The starting design was an antibody Fv for which modelling found no reliable way of sitting on its target, a DUF2922 domain-containing protein from Eubacteriales.

Target sequence: MKRALEMAFKREDDKISKFILPNPRQDLTPQEVKAAMESILSQNVFRISGAELTEIDAAKLIVTTEEVLELA

Starting design: VH: EVQLVQSGAEVKKPGASVKVSCKASGYTFTNYSIHWVRQAPGQGLEWIGGIDPVYGEIKYRRKFQGRVTMTADTSTSTVYMELSSLRSEDTAVYYCTRFNSLGSSASFEYWGQGTLVTVSS VL: DVQVTQSPSSLSASVGDRVTITCRSSQSGPDDDIILISSWYLHKPGKAPQLLIYGDALRESGVPDRFSGSGSGTDFTLTISSLQPEDFATYYCLQDLDGVSTFGQGTKVEIK

The two are predicted to dock like this:
């Protein structure tokens, strides 16, 4: 099982930028994730192609599972 | 306090295997992944791979795929890294480290003391 | 895997100098809307690596304010504003993408 936290933000140029954090803590709450995303916005240290992040868009916990089929 | 305590130094011959332990304390063991990083003499830090104590291995760096196995024992809060088919270039200090992935970054804040593994004929 | 290149590989400096180390990663994500972040580590022989900067610019607790970081796209910078005797060490950047953590090759800061 592979787990990743995707934090999506709207940019001033109307595009979406994403932080992808692998292996997030097992005990994360939506409140902690929202607080982290608000901190990212308030620090204003991240830019993509010169565009600033303007607001929170969405957050997802992406879980991927693989089942190996025995080919006997 | 978060602590990662590793097993002692090992001397091995080429072709053997080594298993290094990393005992964690001071936090909820099942909430964080543990990763392994090594440094060979005169070389930089090299990430080997990581393990989630609940979900098992996360990924191994491609050059170690097939030679490395990571396991976790939640009853003892201990992670193990086993490296097989040892070569002289596997001589290094091996560190376990806890992966911190919330806030604005992924980072390794807490490290074990390191385990010297020497591979010599 | 992502390639992470530090520059320079080594430098000689005096106490009081301003030191700048850069870290550049290759872009290998699915598209250009993925935000890359770096962390920075100090490493001295015989000791475990020490986290200095995370989230591109955030100082770890107890790290002096002469250490600062910044990032833009795939280019990341660590700056030491006034080098002190204890700062002679090897510095590494780290980036994590797709569950793979990649260190730069390191920058050795030596006394001139």
């Amino acid at each position: 099982m592979k787990r990743a936290l995707e934090m999506a933000f709207k940019r001033e140029d109307d595009k979406i930028s994403k932080f992808i954090l692998p292996n997030p803590r097992q005990d994360l709450t939506p409140q902690e994730v929202k607080a982290a995303m608000e901190s990212i916005l308030s620090q204003n240290v991240f830019r993509i192609s010169g565009a600033e992040l303007t607001e929170i868009d969405a957050a997802k916990l992406i879980v991927t599972t693989e089942e190996v089929l025995e080919l006997a | 306090e978060v602590q990662l305590v590793q097993s002692g130094a090992e001397v091995k011959k080429p072709g053997a295997s080594v298993k290094v332990s990393c005992k964690a304390s001071g936090y909820t063991f099942t909430n964080y992944s543990i990763h392994w990083v090594r440094q060979a003499p005169g070389q930089g830090l090299e990430w080997i791979g990581g393990i989630d104590p609940v979900y098992g291995e996360i990924k191994y760096r491609r050059k170690f795929q097939g030679r490395v196995t990571m396991t976790a024992d939640t009853s003892t809060s201990t992670v193990y890294m086993e490296l097989s088919s040892l070569r002289s270039e596997d001589t290094a200090v091996y560190y376990c480290t806890r992966f911190n992935s919330l806030g604005s970054s992924a980072s390794f804040e807490y490290w074990g003391q390191g385990t010297l593994v020497t591979v010599s004929s | 895997d992502v390639q992470v290149t530090q520059s320079p590989s080594s430098l000689s400096a005096s106490v009081g100098d301003r030191v700048t180390i850069t870290c550049r990663s290759s872009q290998s994500g699915p598209d250009d809307d993925i935000i890359l972040i770096s962390s920075w580590y100090l490493h001295k022989p015989g000791k475990a690596p020490q986290l200095l900067i995370y989230g591109d610019a955030l100082r770890e607790s107890g790290v002096p304010d002469r250490f600062s970081g910044s990032g833009s796209g795939t280019d990341f910078t660590l700056t030491i504003s006034s080098l002190q005797p204890e700062d002679f060490a090897t510095y590494y950047c780290l980036q994590d993408l797709d569950g793979v953590s990649t260190f730069g090759q390191g920058t050795k800061v030596e006394i001139k």

All structures and binding effects here were computed, not measured. Binder residues are marked HC (heavy chain) or LC (light chain) and numbered sequentially along each chain. Each variant was made from the best design so far, called the working design, and compared with it.

## HC Tyr32 to Asp

The binder was changed by swapping HC Tyr32 to Asp in CDR-H1, and predicted binding was impaired. An aromatic ring gave way to a short, negatively charged side chain. Neither version had a dependable placement on the target, so contacts could not explain the result.

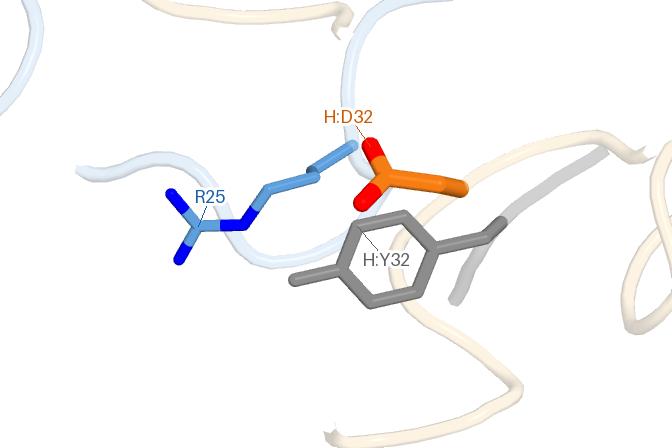
HC Tyr32 to Asp near target Arg25, with the old side chain in gray, the new one in orange and the target in blue. Each close-up shows one of several predicted models, with close polar atoms joined by dashes; only those that persist from model to model count as bonds in the text.

## HC Asp52 to Leu

The binding prediction for HC Asp52 to Leu, in CDR-H2, was a loss. Replacing the acid with a hydrophobic group of similar size left the docking just as uncertain, with no contacts to interpret. The starting sequence remained the working design.

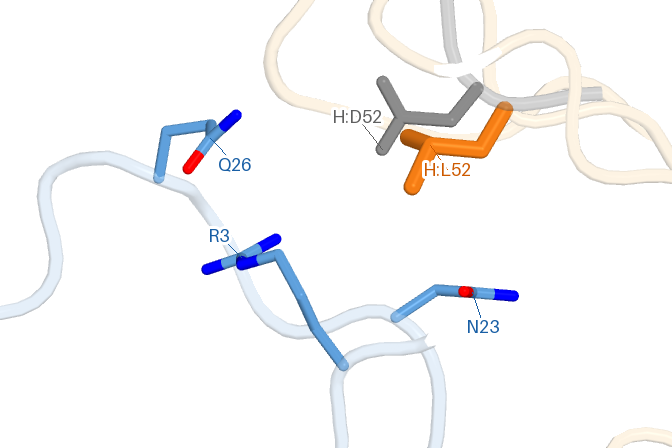
HC Asp52 to Leu, with target Arg3, Asn23 and Gln26.

## LC Gly99 to Tyr

Computed against the working design, LC Gly99 to Tyr in CDR-L3 came out positive for binding. The Fv now took up a credible position, with the tyrosine against target Lys2, Arg3 and Pro22. An aromatic ring suits a proline and the aliphatic stems of basic residues, so it probably supplied an anchor that glycine could not. The swap was carried forward.

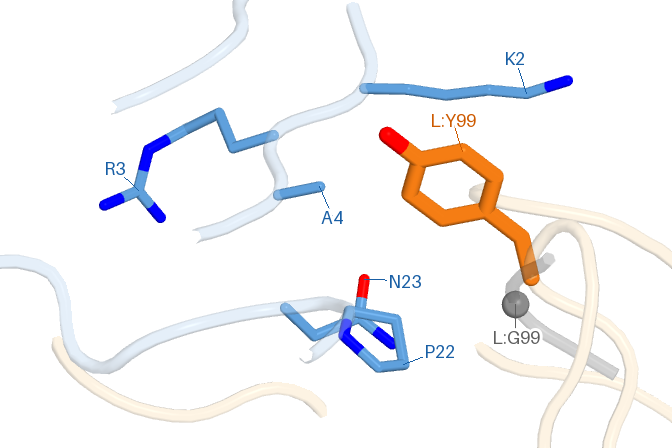
LC Gly99 to Tyr, with target Lys2, Arg3 and Pro22.

## LC Tyr99 to Gln

Swapping LC Tyr99 to Gln seemed to diminish predicted affinity. Tyrosine had rested against target Lys2, Arg3 and Pro22, whereas the glutamine variant could not be placed with confidence. A flexible polar chain was apparently a poor substitute for the ring, and tyrosine stayed.

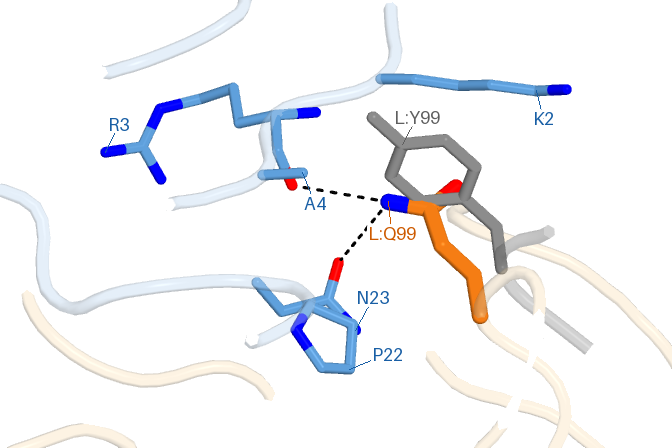
LC Tyr99 to Gln, with target Lys2, Arg3 and Pro22.

## LC Tyr99 to Trp

Changing LC Tyr99 to Trp had about no net effect on modelled binding. Tryptophan still lay against target Lys2 and Arg3, but touched Ala4 in place of Pro22. This suggested that an aromatic face mattered more than the particular ring. The working design kept tyrosine.

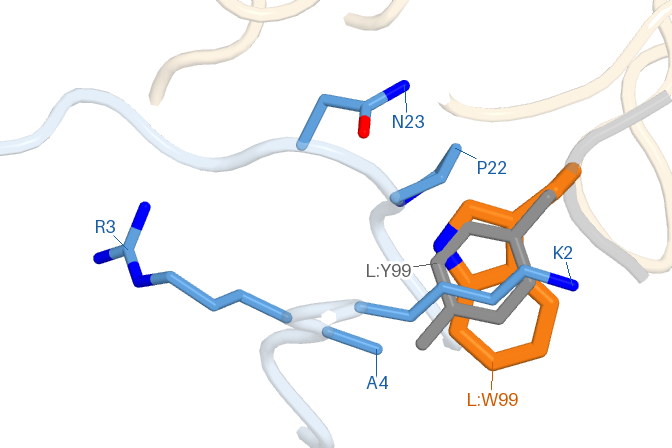
LC Tyr99 to Trp, with target Lys2, Arg3, Ala4 and Pro22.

## LC Asp56 to Leu

The computed binding call for LC Asp56 to Leu, in CDR-L2, was a gain. Aspartate had only grazed target Phe46, while leucine settled against target Phe19 and Ile40. Nearby, LC Leu58 picked up a contact with target Gln43. Burying a charge beside a hydrophobic patch is costly, which likely made leucine the better match. The swap joined LC Tyr99 in the working design.

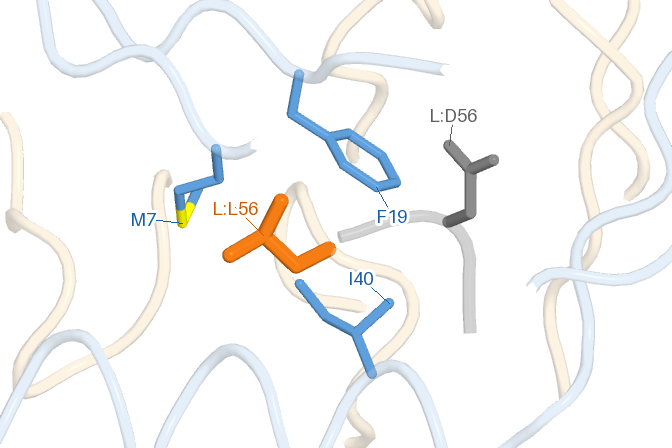
LC Asp56 to Leu, with the old binder laid onto the new pose beside target Met7, Phe19 and Ile40.

## HC Ser107 to Glu

Set against the working design, HC Ser107 to Glu in CDR-H3 was negative for computed binding. Neither residue made a lasting contact with the target, so the contacts offered no explanation. Serine was retained.

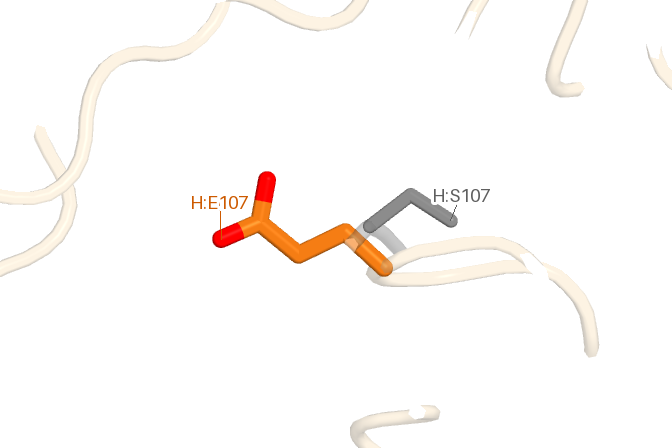
HC Ser107 to Glu, with no target residue close enough to be drawn.

## HC Ser33 to Met

HC Ser33 to Met, in CDR-H1, appeared to diminish predicted affinity sharply. Methionine pressed against target Asn23, which serine had only brushed, but HC Asn31 lost its backbone hydrogen bond and packing with target Gln26. The longer side chain may have pushed the loop off its seat. The variant was dropped.

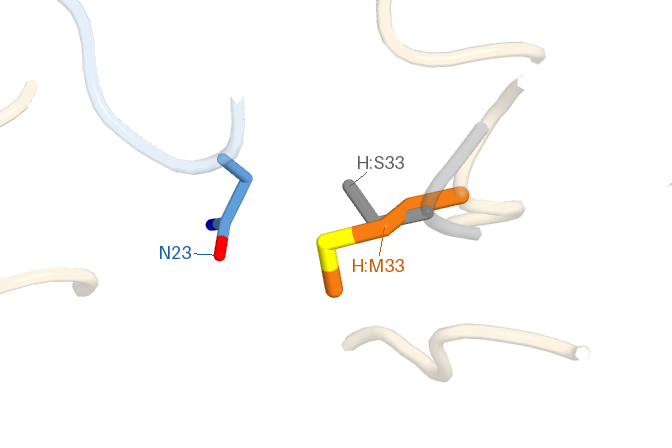
HC Ser33 to Met, with target Asn23.

## LC Tyr99 to Gly

Reverting LC Tyr99 to Gly greatly impaired modelled binding. Tyrosine had covered target Lys2, Arg3 and Pro22 and hydrogen-bonded to the Arg3 backbone, while glycine scarcely reached Pro22. HC Asn31 and HC Asp52 also lost their hold on target Gln26, and a new contact between HC Glu57 and target Lys2 did not compensate. The ring evidently still mattered with LC Leu56 present, and it stayed.

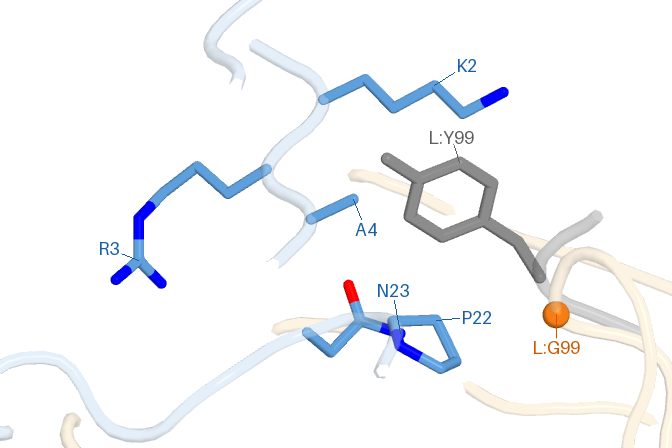
LC Tyr99 to Gly, with target Lys2, Arg3 and Pro22.

## HC Tyr32 to Thr

The binding prediction for HC Tyr32 to Thr was a large loss. The ring had lain against target Arg25, which the shorter threonine hardly touched. Target Gln26 lost its packing with HC Asn31 and its hydrogen bond with HC Asp52. In exchange, HC Glu57 hydrogen-bonded to the backbone of target Met1, and LC Tyr99 reached target Asn23. The ring's contact with arginine probably steadied this part of the interface, and tyrosine was kept.

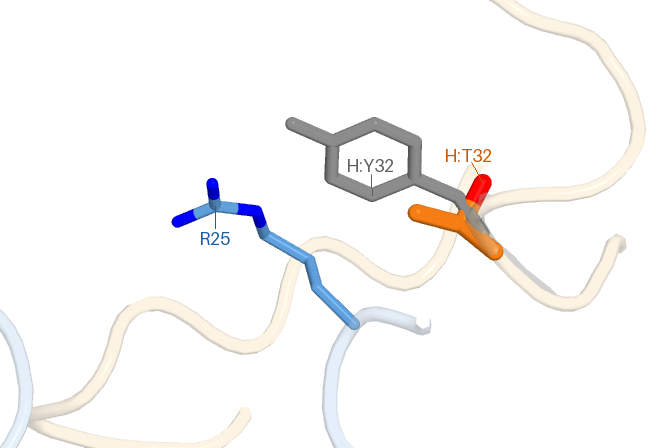
HC Tyr32 to Thr, with target Arg25.

## LC Asp33 to Gln

Computed against the working design, LC Asp33 to Gln in CDR-L1 was unfavorable for binding. The backbone-to-backbone hydrogen bond with target Lys18 survived. LC Asp32 gained contact with target Ile48, while HC Asn31 stopped packing against target Gln26. Removing a negative charge near the lysine may have been the cost, though the contacts did not establish this. Aspartate stayed.

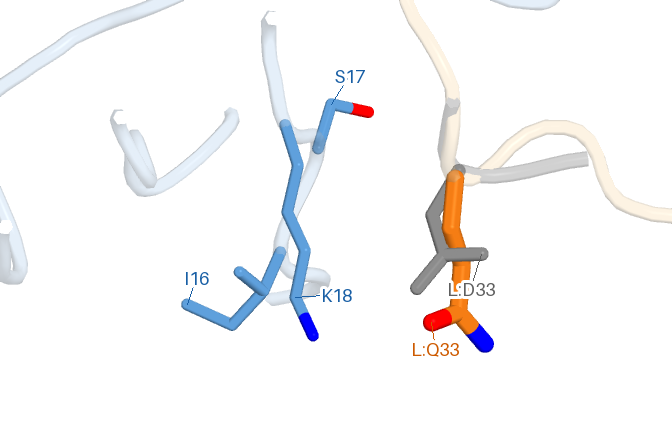
LC Asp33 to Gln, with target Ile16, Ser17 and Lys18.

## HC Asn31 to Arg

HC Asn31 to Arg, in CDR-H1, seemed to weaken predicted affinity greatly. Asparagine had fitted against target Gln26 and Asp27 and hydrogen-bonded to the latter. Arginine kept the backbone bond to Gln26 and formed a salt bridge with Asp27, but also lay against target Arg25. Repulsion between the two positive charges, along with the lost fit, plausibly outweighed the salt bridge. The swap was not kept.

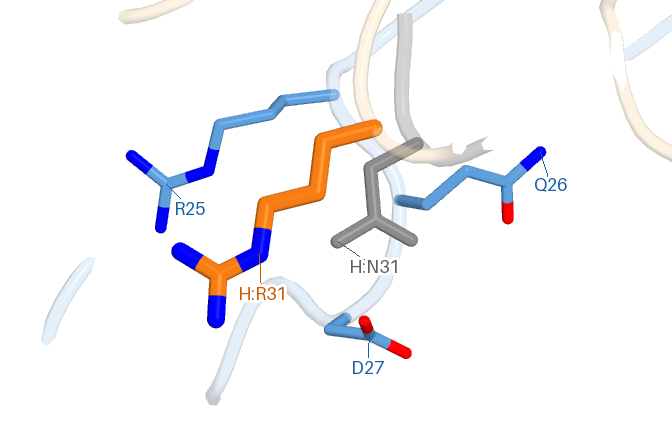
HC Asn31 to Arg, with target Arg25, Gln26 and Asp27.

## LC Ala57 to Phe

The binder was changed by swapping LC Ala57 to Phe in CDR-L2, and modelled binding suffered. Alanine had touched target Phe46 alone, and phenylalanine added Gln43 and Val45. In CDR-L1, LC Asp33 gained packing with target Lys18, while LC Ile35 lost target Leu53. The bulk may have shifted the light chain, but the contacts gave no clear cause. Alanine was retained.

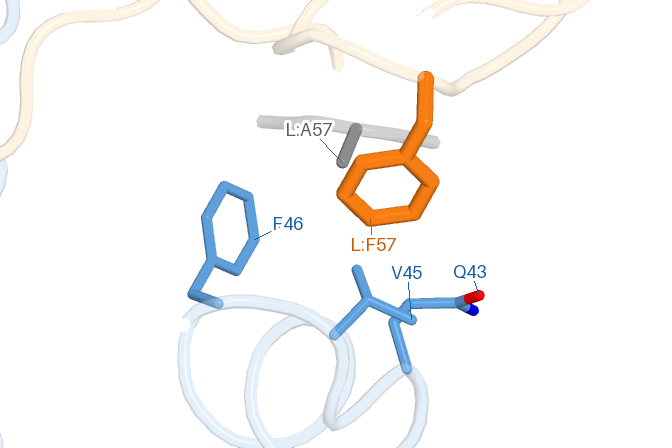
LC Ala57 to Phe, with target Gln43, Val45 and Phe46.

## HC Ser105 to Phe

The computed binding call for HC Ser105 to Phe, in CDR-H3, was a gain. Serine had made no consistent contact, whereas phenylalanine nestled among target Phe19, Leu21 and Ile40. LC Asp33 also gained packing with target Lys18, as did LC Tyr99 with target Asn23. HC Asn31 gave up its backbone bond to target Gln26 and its packing against Gln26 and Asp27, but covering the hydrophobic patch was apparently worth more. The swap was carried forward.

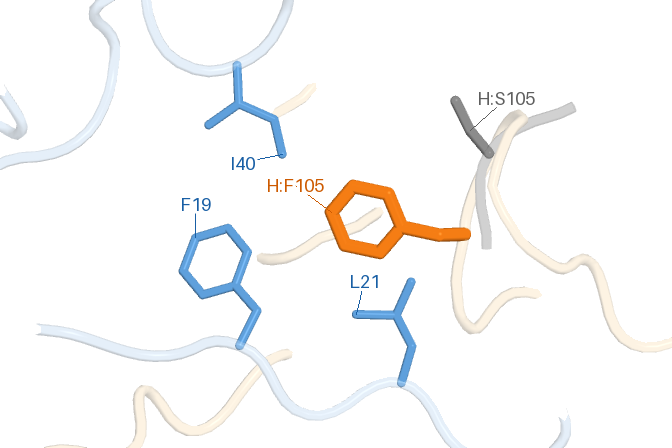
HC Ser105 to Phe, with target Phe19, Leu21 and Ile40.

## HC Ser101 to Met

Compared with the working design, HC Ser101 to Met in CDR-H3 came out negative for predicted binding. Serine had sat against target Arg25 and hydrogen-bonded to its backbone. Methionine instead reached target Leu5, Leu21, Pro24 and Leu28. HC Ile58 and LC Tyr99 both lost target Asn23, and HC Leu102 lost target Ala36. The new hydrophobic contacts probably could not repay the missing hydrogen bond and the disturbance elsewhere. Serine stayed.

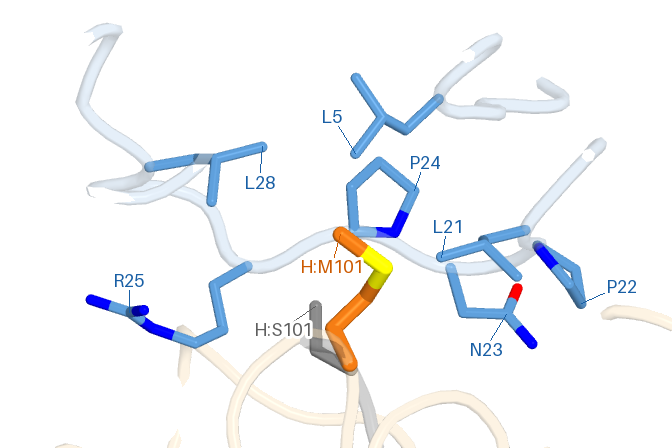
HC Ser101 to Met, with target Leu5, Leu21, Pro24, Arg25 and Leu28.

## LC Gly55 to Ile

LC Gly55 to Ile, in CDR-L2, appeared to lower modelled affinity. Glycine had just skimmed target Phe46. Isoleucine met target Phe19, but HC Leu102 came away from Val33 and Ala36 on the target's helix. The branched side chain may have crowded CDR-H3 out of position, and the variant was set aside.

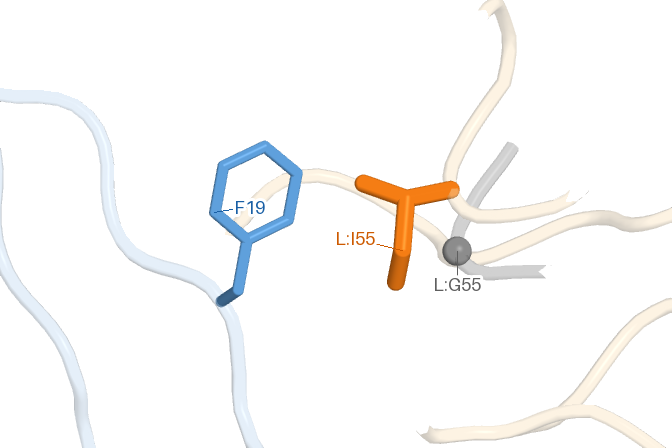
LC Gly55 to Ile, with target Phe19.

## The resulting design

The best design combined LC Gly99 to Tyr, LC Asp56 to Leu and HC Ser105 to Phe. Its predicted binding was far better than that of the starting design, and its interface was modelled with moderate confidence.

Final design: VH: EVQLVQSGAEVKKPGASVKVSCKASGYTFTNYSIHWVRQAPGQGLEWIGGIDPVYGEIKYRRKFQGRVTMTADTSTSTVYMELSSLRSEDTAVYYCTRFNSLGSFASFEYWGQGTLVTVSS VL: DVQVTQSPSSLSASVGDRVTITCRSSQSGPDDDIILISSWYLHKPGKAPQLLIYGLALRESGVPDRFSGSGSGTDFTLTISSLQPEDFATYYCLQDLDYVSTFGQGTKVEIK

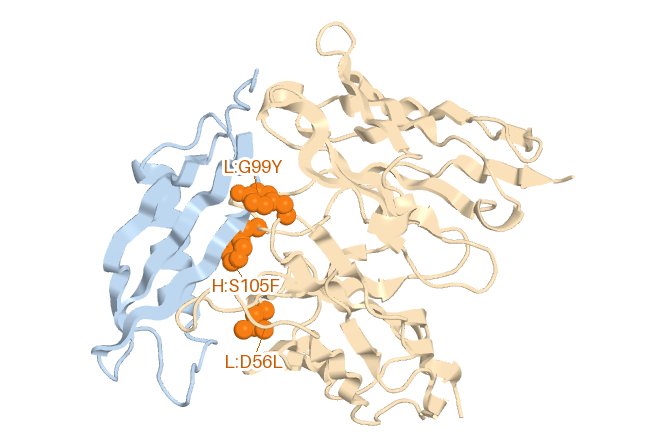
The whole final complex, with the target in pale blue, the binder in pale orange and the side chains that differ from the start as orange spheres.

## What this target wanted from a binder

The predictions favored aromatic anchors on separate patches. At LC 99, tyrosine or tryptophan suited the surface around target Lys2 and Arg3, whereas glutamine and glycine fell short. At HC 105, phenylalanine covered target Phe19, Leu21 and Ile40. Leucine was also preferred to aspartate at LC 56, where it first met target Phe19 and Ile40 and, in the final model, lay against Phe46. HC Leu102, LC Ile34, LC Ile35, LC Ile37 and LC Leu58 extended the hydrophobic contact, though none was varied.

Along the target loop from Asn23 to Asp27, the predictions favored keeping the ring of HC Tyr32 and the compact polar side chains of HC Asn31, HC Ser33 and HC Ser101. They also favored an acid at LC 33, which formed a salt bridge with target Lys18 in the final model.

The predictions argued against a positive charge beside target Arg25, glutamate at HC 107, and the larger side chains tried at HC 33, HC 101, LC 55 and LC 57. Each of those larger residues made more contact locally and still lowered predicted binding, so touching more of the target was not enough on its own.